User: An arginine in one loop marks this site on a Nocardia protein, the plasmid replication, integration and excision activator. How does the nanobody meet it?

Target: MATENEYDRRKDPRYPVPFPDHFHAGLLQLGEVRPDNEYTGDPNRPGPQKRDPVTGQPVWKISVTDPGESNPRRASFEVFLLSDTEPVPPSEEIRPGVRWIELTGMTISPRIAGQGEYKYLSRTIRATGYAQPPTSPRSSGSSGQKSA

Starting nanobody: QVQLVESGGGLVQAGGSLRLSCAASGFTIRDYNMAWFRRAPGKEREFVAAIIEIIDKSYYADSVKGRFTISRDHAKNTVSLQMNSLRPEDTAVYYCAAQPVSRLFGLDPEDYAYWGQGTRVTVSA

Computed backbone of the complex, before any changes:
């Protein structure tokens, strides 16, 4: 229990979820990794980079699109990366500013979003980094199939 | 030189149909989310329809859903808006707009980098 910072994980739970279980159609990153900075009241002068209250690590953010989402309004959102250094996506861009990614150490936290009578269930997605291209055991174990 | 040019506006009776077209030059629409906005007299610009290019899905304002259809033709570098069952409240100047696919999809005019000059649609009772 982290008593020094008074953070209560049960009030803001982080549920581990394997990447393919949540993003079954993959995930596209839009643009670059950016630091998640404190707001100073002036959008042209960002504050210091936020740190995660649970891990103490710097927070980074990426914009993503989920091609498996049937509602286009919900298809694009931000994901937060918890890393001591700027994460570097391992994949190549498929179009300017767009690349396929996979995430490691992914957690989902339920959230209530919206205002008043228009509240709805949303979530915060955090991860610790990018997954490398997998070594595919199925490909390596079959003759005539591609292998990793 | 980036340019968006709308066409196909005009006067039409309520219940009628109209097809707007937007020709893009100076960039390929494959790299942009293309959208239509409109501005009714005395009002601010409002979102009408868009294609989220990278996932090939369309989104519509509630006021036009089921009546309007957005489409695009990558080969001709054009985006179109088929407007059916038109109503007097659809009277507006219609604008074509473009947002890079590398940006979060947005519904506000401020999210769009390029704009056409607009084409007027008047729907008479």
């Amino acid at each position: 229990m982290a008593t020094e910072n008074e953070y209560d994980r049960r009030k803001d739970p982080r549920y581990p979820v394997p990447f393919p279980d949540h993003f079954h159609a993959g995930l596209l990153q839009l643009g670059e990794v950016r630091p998640d900075n404190e707001y100073t009241g002036d959008p042209n002068r960002p504050g210091p980079q936020k740190r995660d209250p649970v891990t103490g690590q710097p927070v980074w953010k990426i914009s993503v699109t989920d091609p498996g989402e049937s509602n286009p309004r919900r298809a694009s959102f931000e994901v937060f990366l918890l890393s001591d250094t700027e994460p570097v996506p391992p994949s190549e861009e498929i179009r300017p500013g767009v690349r396929w990614i996979e995430l490691t150490g992914m957690t989902i936290s339920p959230r209530i979003a919206g205002q008043g009578e228009y509240k709805y269930l949303s979530r915060t997605i955090r991860a610790t980094g990018y997954a490398q291209p997998p070594t595919s055991p199925r490909s390596s174990g079959s003759s005539g199939q591609k292998s990793a | 030189q980036v340019q968006l040019v709308e066409s196909g506006g005009g006067l039409v009776q309520a219940g009628g149909s109209l097809r707007l077209s937007c020709a893009a030059s100076g960039f390929t629409i494959r790299d942009y989310n293309m959208a239509w906005f409109r501005r009714a007299p005395g009002k601010e610009r409002e979102f009408v329809a868009a294609i989220i290019e990278i996932i090939d899905k369309s989104y519509y304002a509630d006021s036009v859903k089921g009546r309007f259809t957005i489409s695009r033709d990558h080969a001709k570098n054009t985006v179109s808006l088929q407007m059916n069952s038109l109503r007097p409240e659809d009277t507006a100047v219609y604008y074509c707009a473009a947002q890079p696919v590398s940006r979060l999809f947005g519904l506000d005019p401020e999210d769009y980098a390029y704009w056409g000059q607009g084409t007027r649609v008047t729907v008479s009772a």

Advisor: That is target Arg95, which forms a backbone hydrogen bond with binder Arg30. The binder's CDR2 and CDR3 loops cover nearby strands and loops. Numbering is sequential along each chain, not an antibody scheme. Every structure and binding verdict here comes from computation, not experiment.

User: Binder Glu53 only grazes target Arg95. Up, down, or flat: binding after E53K?

Advisor: Far down, by prediction, so the start remains the incumbent. No reliable pose emerges; the lysine may repel Arg95.

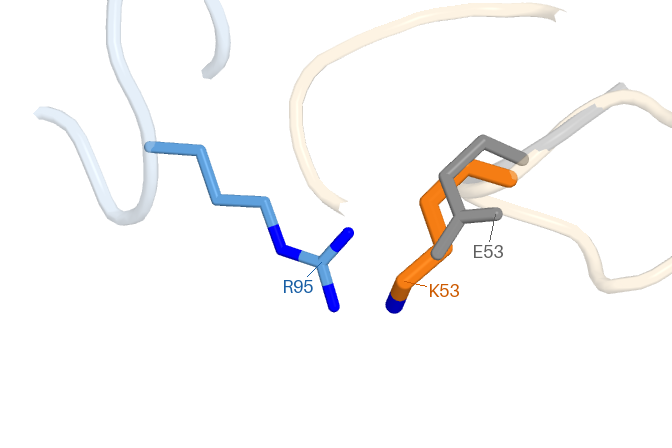
E53K overlaid on the earlier pose near target Arg95, with the old side chain gray, the new one orange and target residues blue. The close-ups each come from a single predicted structure, whose polar contacts are dashed; the discussion ignores those that don't recur across predictions.

User: Binder Leu104 rests on target Ser63, Ser76 and Phe77, while binder Tyr112 has no steady contact. Does L104G/Y112S make this a better binder?

Advisor: No, a far worse one is predicted, with no dependable pose. Stripping away leucine's packing is a plausible cause, but the mutations cannot be separated.

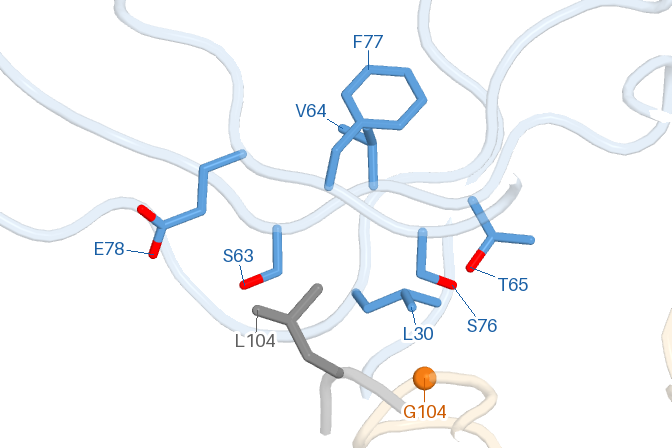
L104G beside target Ser63, Ser76 and Phe77.

User: Binder Ile54 lies against target Leu28, Arg95 and Val98. Give me a call on I54Q: keep, cut, or indifferent?

Advisor: Indifferent; predicted binding is flat, and Ile54 stays. Glutamine retains Val98 and forms a backbone hydrogen bond with Arg95. The pose shifts: binder Ile55 trades target Pro67 for Leu28, and binder Lys57 and Ser102 lose their contacts. Gains and losses may cancel.

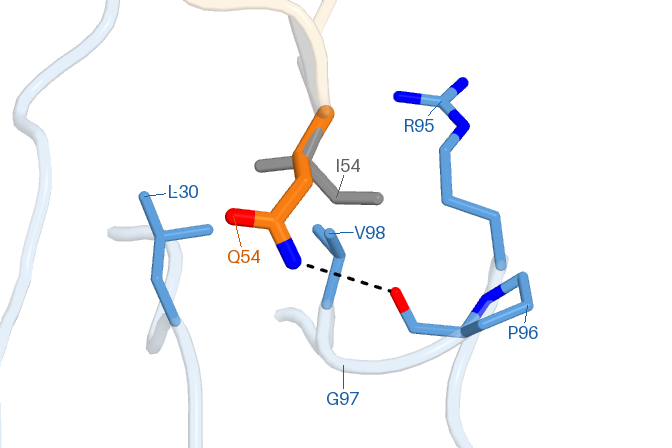
I54Q near target Arg95 and Val98, with the old binder overlaid on the new pose.

User: Binder Lys57 hydrogen-bonds to the backbone of target Glu69. Should K57F bind worse than the incumbent, or not?

Advisor: Worse, the prediction says. Phenylalanine leans on target Pro72, which probably cannot repay the lost hydrogen bond.

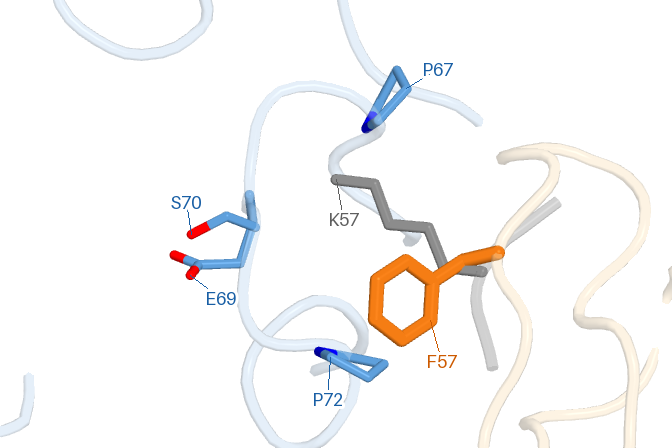
K57F beside target Glu69 and Pro72.

User: Binder Ser102 sits against target Gly97. Up, down, or flat after S102N?

Advisor: Predicted binding is up, and this variant becomes the incumbent. Asparagine sits against the same glycine, so the contacts do not explain the gain.

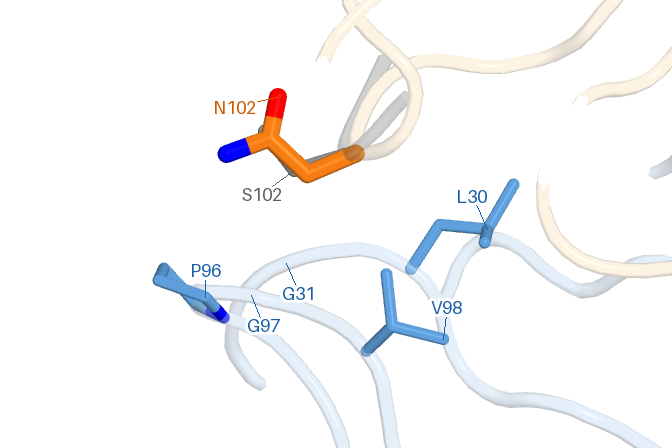
S102N beside target Gly31, Pro96 and Gly97.

User: Binder Lys57 now hydrogen-bonds to the backbones of target Pro67 and Glu69. Does K57G improve the binder?

Advisor: No, it is predicted to be far worse. Glycine makes no steady contact. Binder Asp31 also loses its salt bridge to target Arg95, and binder Tyr59 leaves target Ser70. Both replacements at 57 suggest that this loop suits a long hydrogen-bond donor.

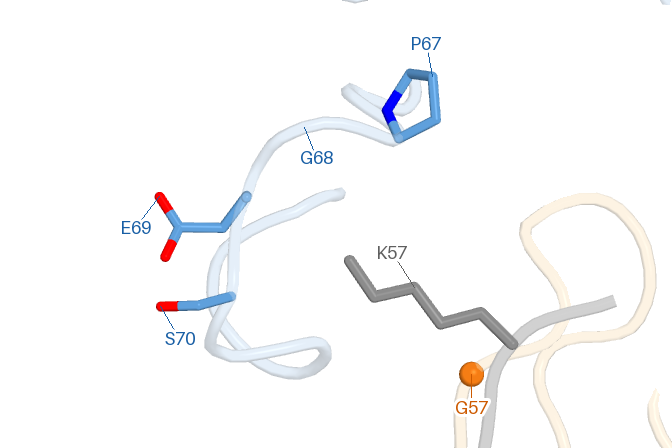
K57G beside target Pro67, Glu69 and Ser70.

User: Binder Leu104 still touches target Ser63, Ser76 and Phe77. Keep, cut, or indifferent on L104H?

Advisor: Cut; modelled binding worsens. Histidine retains only Ser76, though binder Asn102 gains a hydrogen bond to the backbone of target Pro96. A flat, polar ring probably fits this patch less well than leucine.

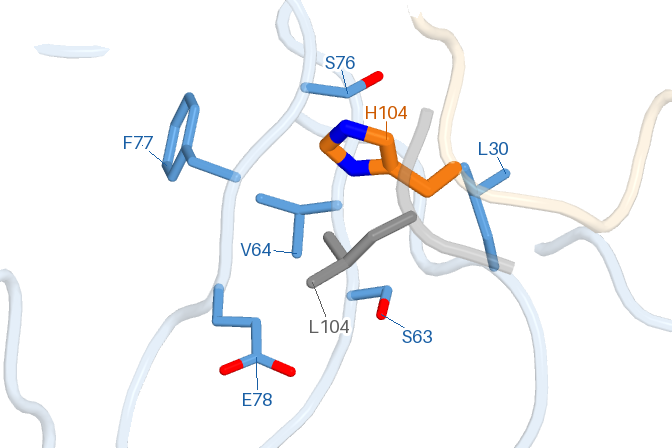
L104H among target Ser63, Ser76 and Phe77.

User: Binder Phe105 has a backbone hydrogen bond with target Ser76. Should F105Y bind worse than the incumbent, or not?

Advisor: It is expected to bind better, and is carried forward. Tyrosine keeps that bond, hydrogen-bonds to target Thr65, and settles against Thr65, Ala75 and Ser76. Its hydroxyl likely anchors the ring. Elsewhere, binder Asn102 gains a backbone-to-backbone hydrogen bond with target Gly31, while binder Tyr59 loses target Ser70.

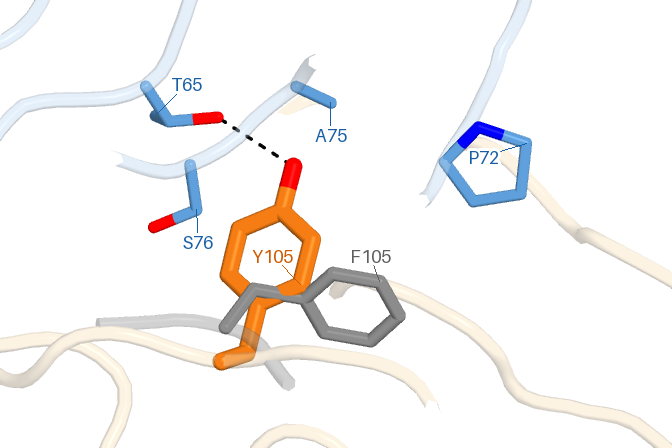
F105Y beside target Thr65, Ala75 and Ser76.

User: Binder Val101 just brushes target Leu30 and Val98, and binder Leu107 meets target Pro72 and Arg73. Up, down, or flat after V101I/L107V?

Advisor: Up in the prediction, so both join the incumbent. Ile101 presses on target Arg95 and Val98, while Val107 keeps leucine's partners. Binder Ile54 adds target Ile94, and binder Tyr59 regains target Ser70. The larger residue at 101 may fill a gap, but this step isolates neither mutation.

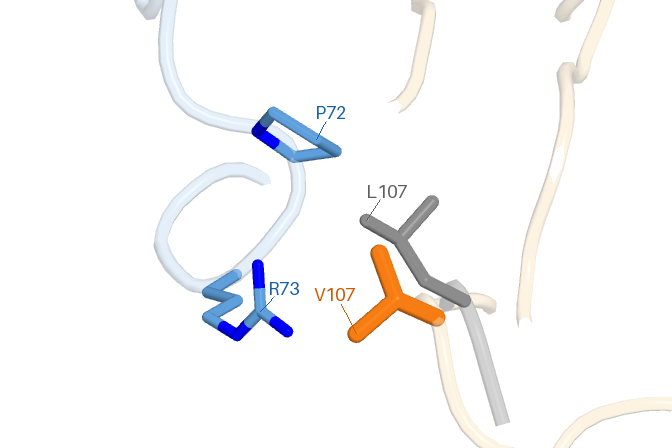
L107V beside target Pro72 and Arg73.

User: Binder Leu104 covers target Ser63, Ser76 and Phe77; binder Asp111 has no stable partner on the target. Does L104K/D111S make a better binder?

Advisor: No, a worse one, as modelled. Lys104 loses Ser63, Ser111 makes no steady contact, and binder Tyr59 picks up target Ala75. A charge may be costly on this patch, although D111S could contribute.

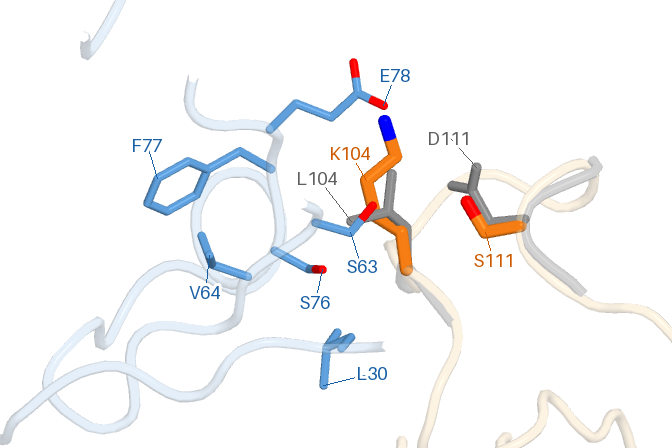
L104K/D111S with target Ser63, Ser76 and Phe77.

User: Binder Asp31 forms a salt bridge with target Arg95. Your call on D31M: keep, cut, or indifferent?

Advisor: Indifferent; computed binding is flat, so Asp31 stays. Methionine rests on target Pro96, perhaps making up for the lost bridge.

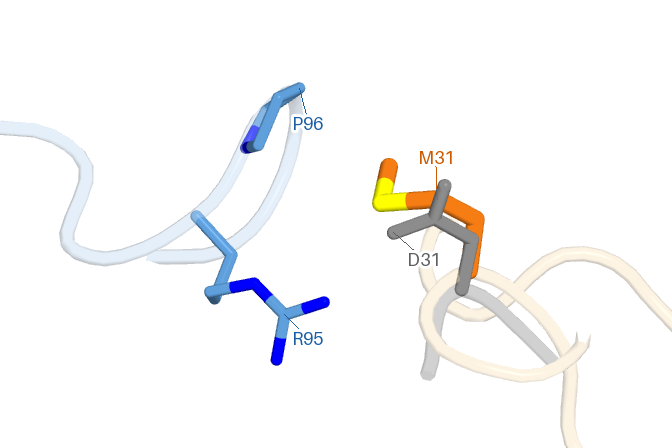
D31M beside target Arg95 and Pro96.

User: Binder Gly106 lightly touches target Pro72. Should G106K bind worse than the incumbent, or not?

Advisor: Far worse, by prediction. Lysine finds no steady partner, and binder Tyr105 gives up target Thr65 and Ala75, including the Thr65 hydrogen bond, for Pro72. Glycine's small size or backbone freedom probably lets the tyrosine seat itself.

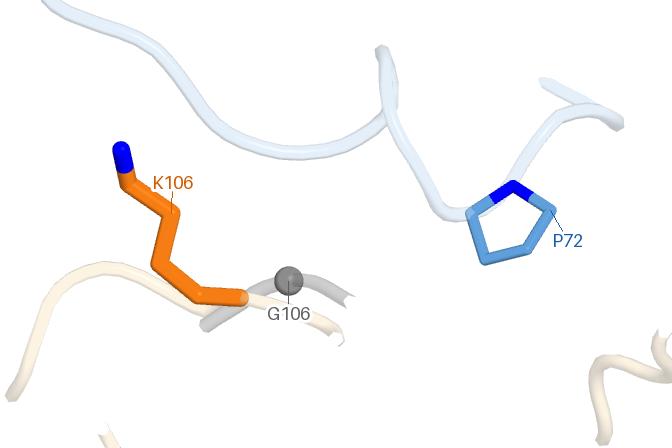
G106K beside target Pro72.

User: Binder Ile55 lies on target Pro67, and binder Arg103 skims target Leu30. Up, down, or flat after I55Y/R103H?

Advisor: Predicted binding is far down, with no trustworthy pose. Tyrosine might crowd the proline, or histidine might disturb CDR3; either or both could be responsible.

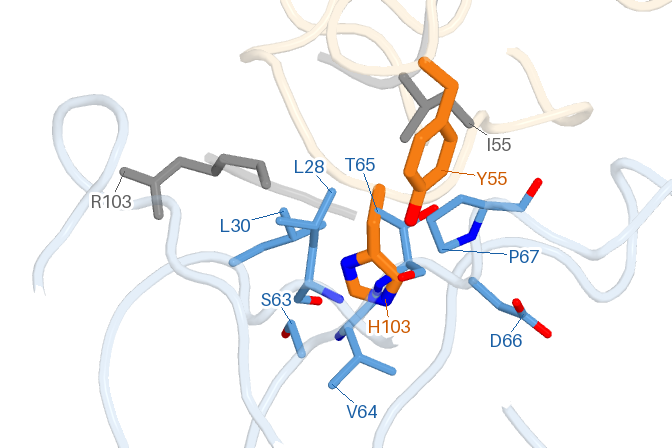
I55Y/R103H overlaid on the earlier pose near target Leu28, Leu30 and Pro67.

User: Back to binder Leu104, on target Ser63, Ser76 and Phe77. Does L104I make a better binder?

Advisor: No, it is predicted to be about the same, and leucine stays. Isoleucine holds the same partners, and binder Tyr59 adds target Ala75. A branched hydrophobic side chain of this size seems to be what matters.

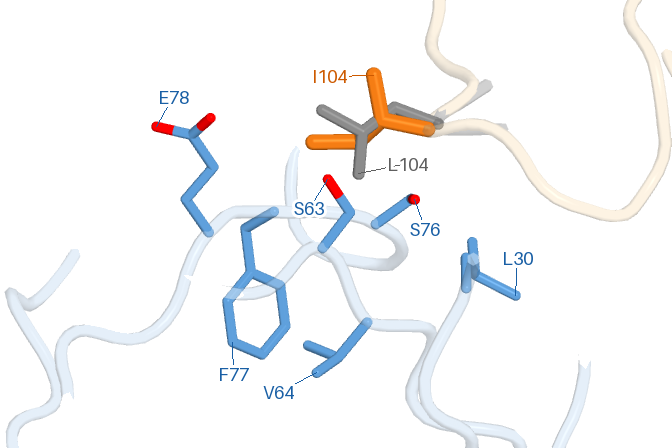
L104I among target Ser63, Ser76 and Phe77.

User: Binder Ile55 contacts target Pro67, and binder Ile101 contacts target Arg95 and Val98. Keep, cut, or indifferent on I55M/I101D?

Advisor: Cut; expected binding worsens sharply, and no reliable pose remains. Aspartate may pay to bury its charge against Val98, even with Arg95 nearby, but methionine's share is unknown.

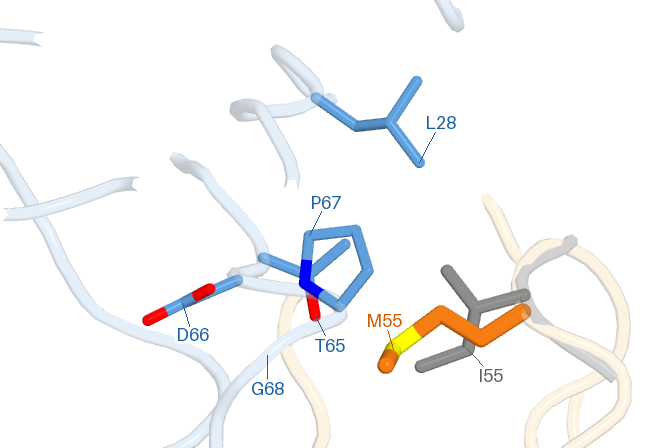
I55M overlaid on the earlier pose near target Leu28 and Pro67.

User: Binder Asp31 pairs with target Arg95, and binder Arg103 hardly reaches target Leu30. Should D31V/R103K bind worse than the incumbent, or not?

Advisor: About the same is predicted, so the incumbent stands. Val31 only grazes Arg95, and Lys103 only grazes Leu30. The salt bridge again appears dispensable.

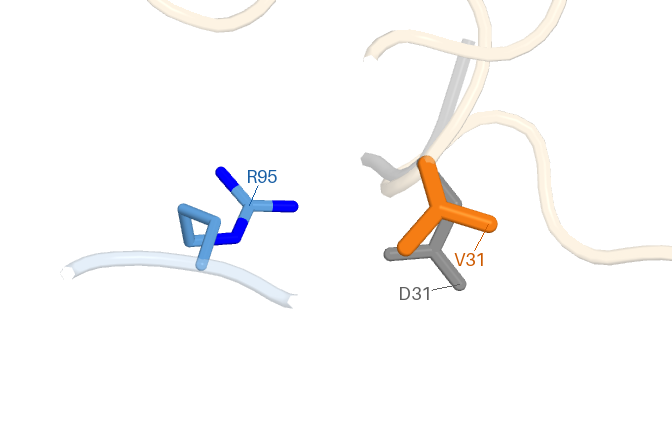
D31V beside target Arg95.

User: Which design ranks best overall?

Advisor: The one carrying V101I/S102N/F105Y/L107V, which is predicted to bind far better than the start and has a confidently modelled interface.

Its sequence: QVQLVESGGGLVQAGGSLRLSCAASGFTIRDYNMAWFRRAPGKEREFVAAIIEIIDKSYYADSVKGRFTISRDHAKNTVSLQMNSLRPEDTAVYYCAAQPINRLYGVDPEDYAYWGQGTRVTVSA

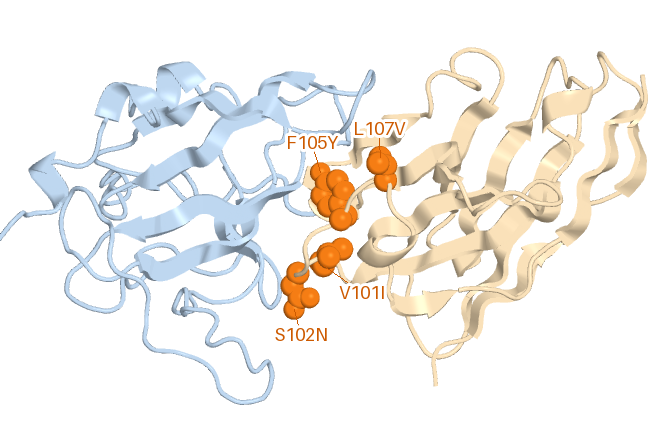
The whole final complex, target pale blue and binder pale orange, with side chains that differ from the start as orange spheres.

User: What does this target want from a binder?

Advisor: The predictions favor branched hydrophobic side chains supported by well-placed hydrogen bonds. In CDR3, that means leucine or isoleucine at 104 on target Ser63, Ser76 and Phe77, tyrosine at 105 reaching target Thr65, and glycine at 106. Asparagine beats serine at 102, and Ile101 and Val107 are favored as a pair.

In CDR2, they favor Lys57 bonding to the backbone of target Pro67 and Glu69, with binder Ile55 and Tyr59 lying along the same loop. Binder Ile54 covers the patch around target Val98 but tolerates glutamine, and binder position 31 needs no charge.

They disfavor lysine at binder positions 53 and 106, phenylalanine or glycine at 57, and histidine at 104. Glycine or lysine at 104, aspartate at 101, histidine at 103, and tyrosine or methionine at 55 are also suspect, though each appears only alongside another mutation.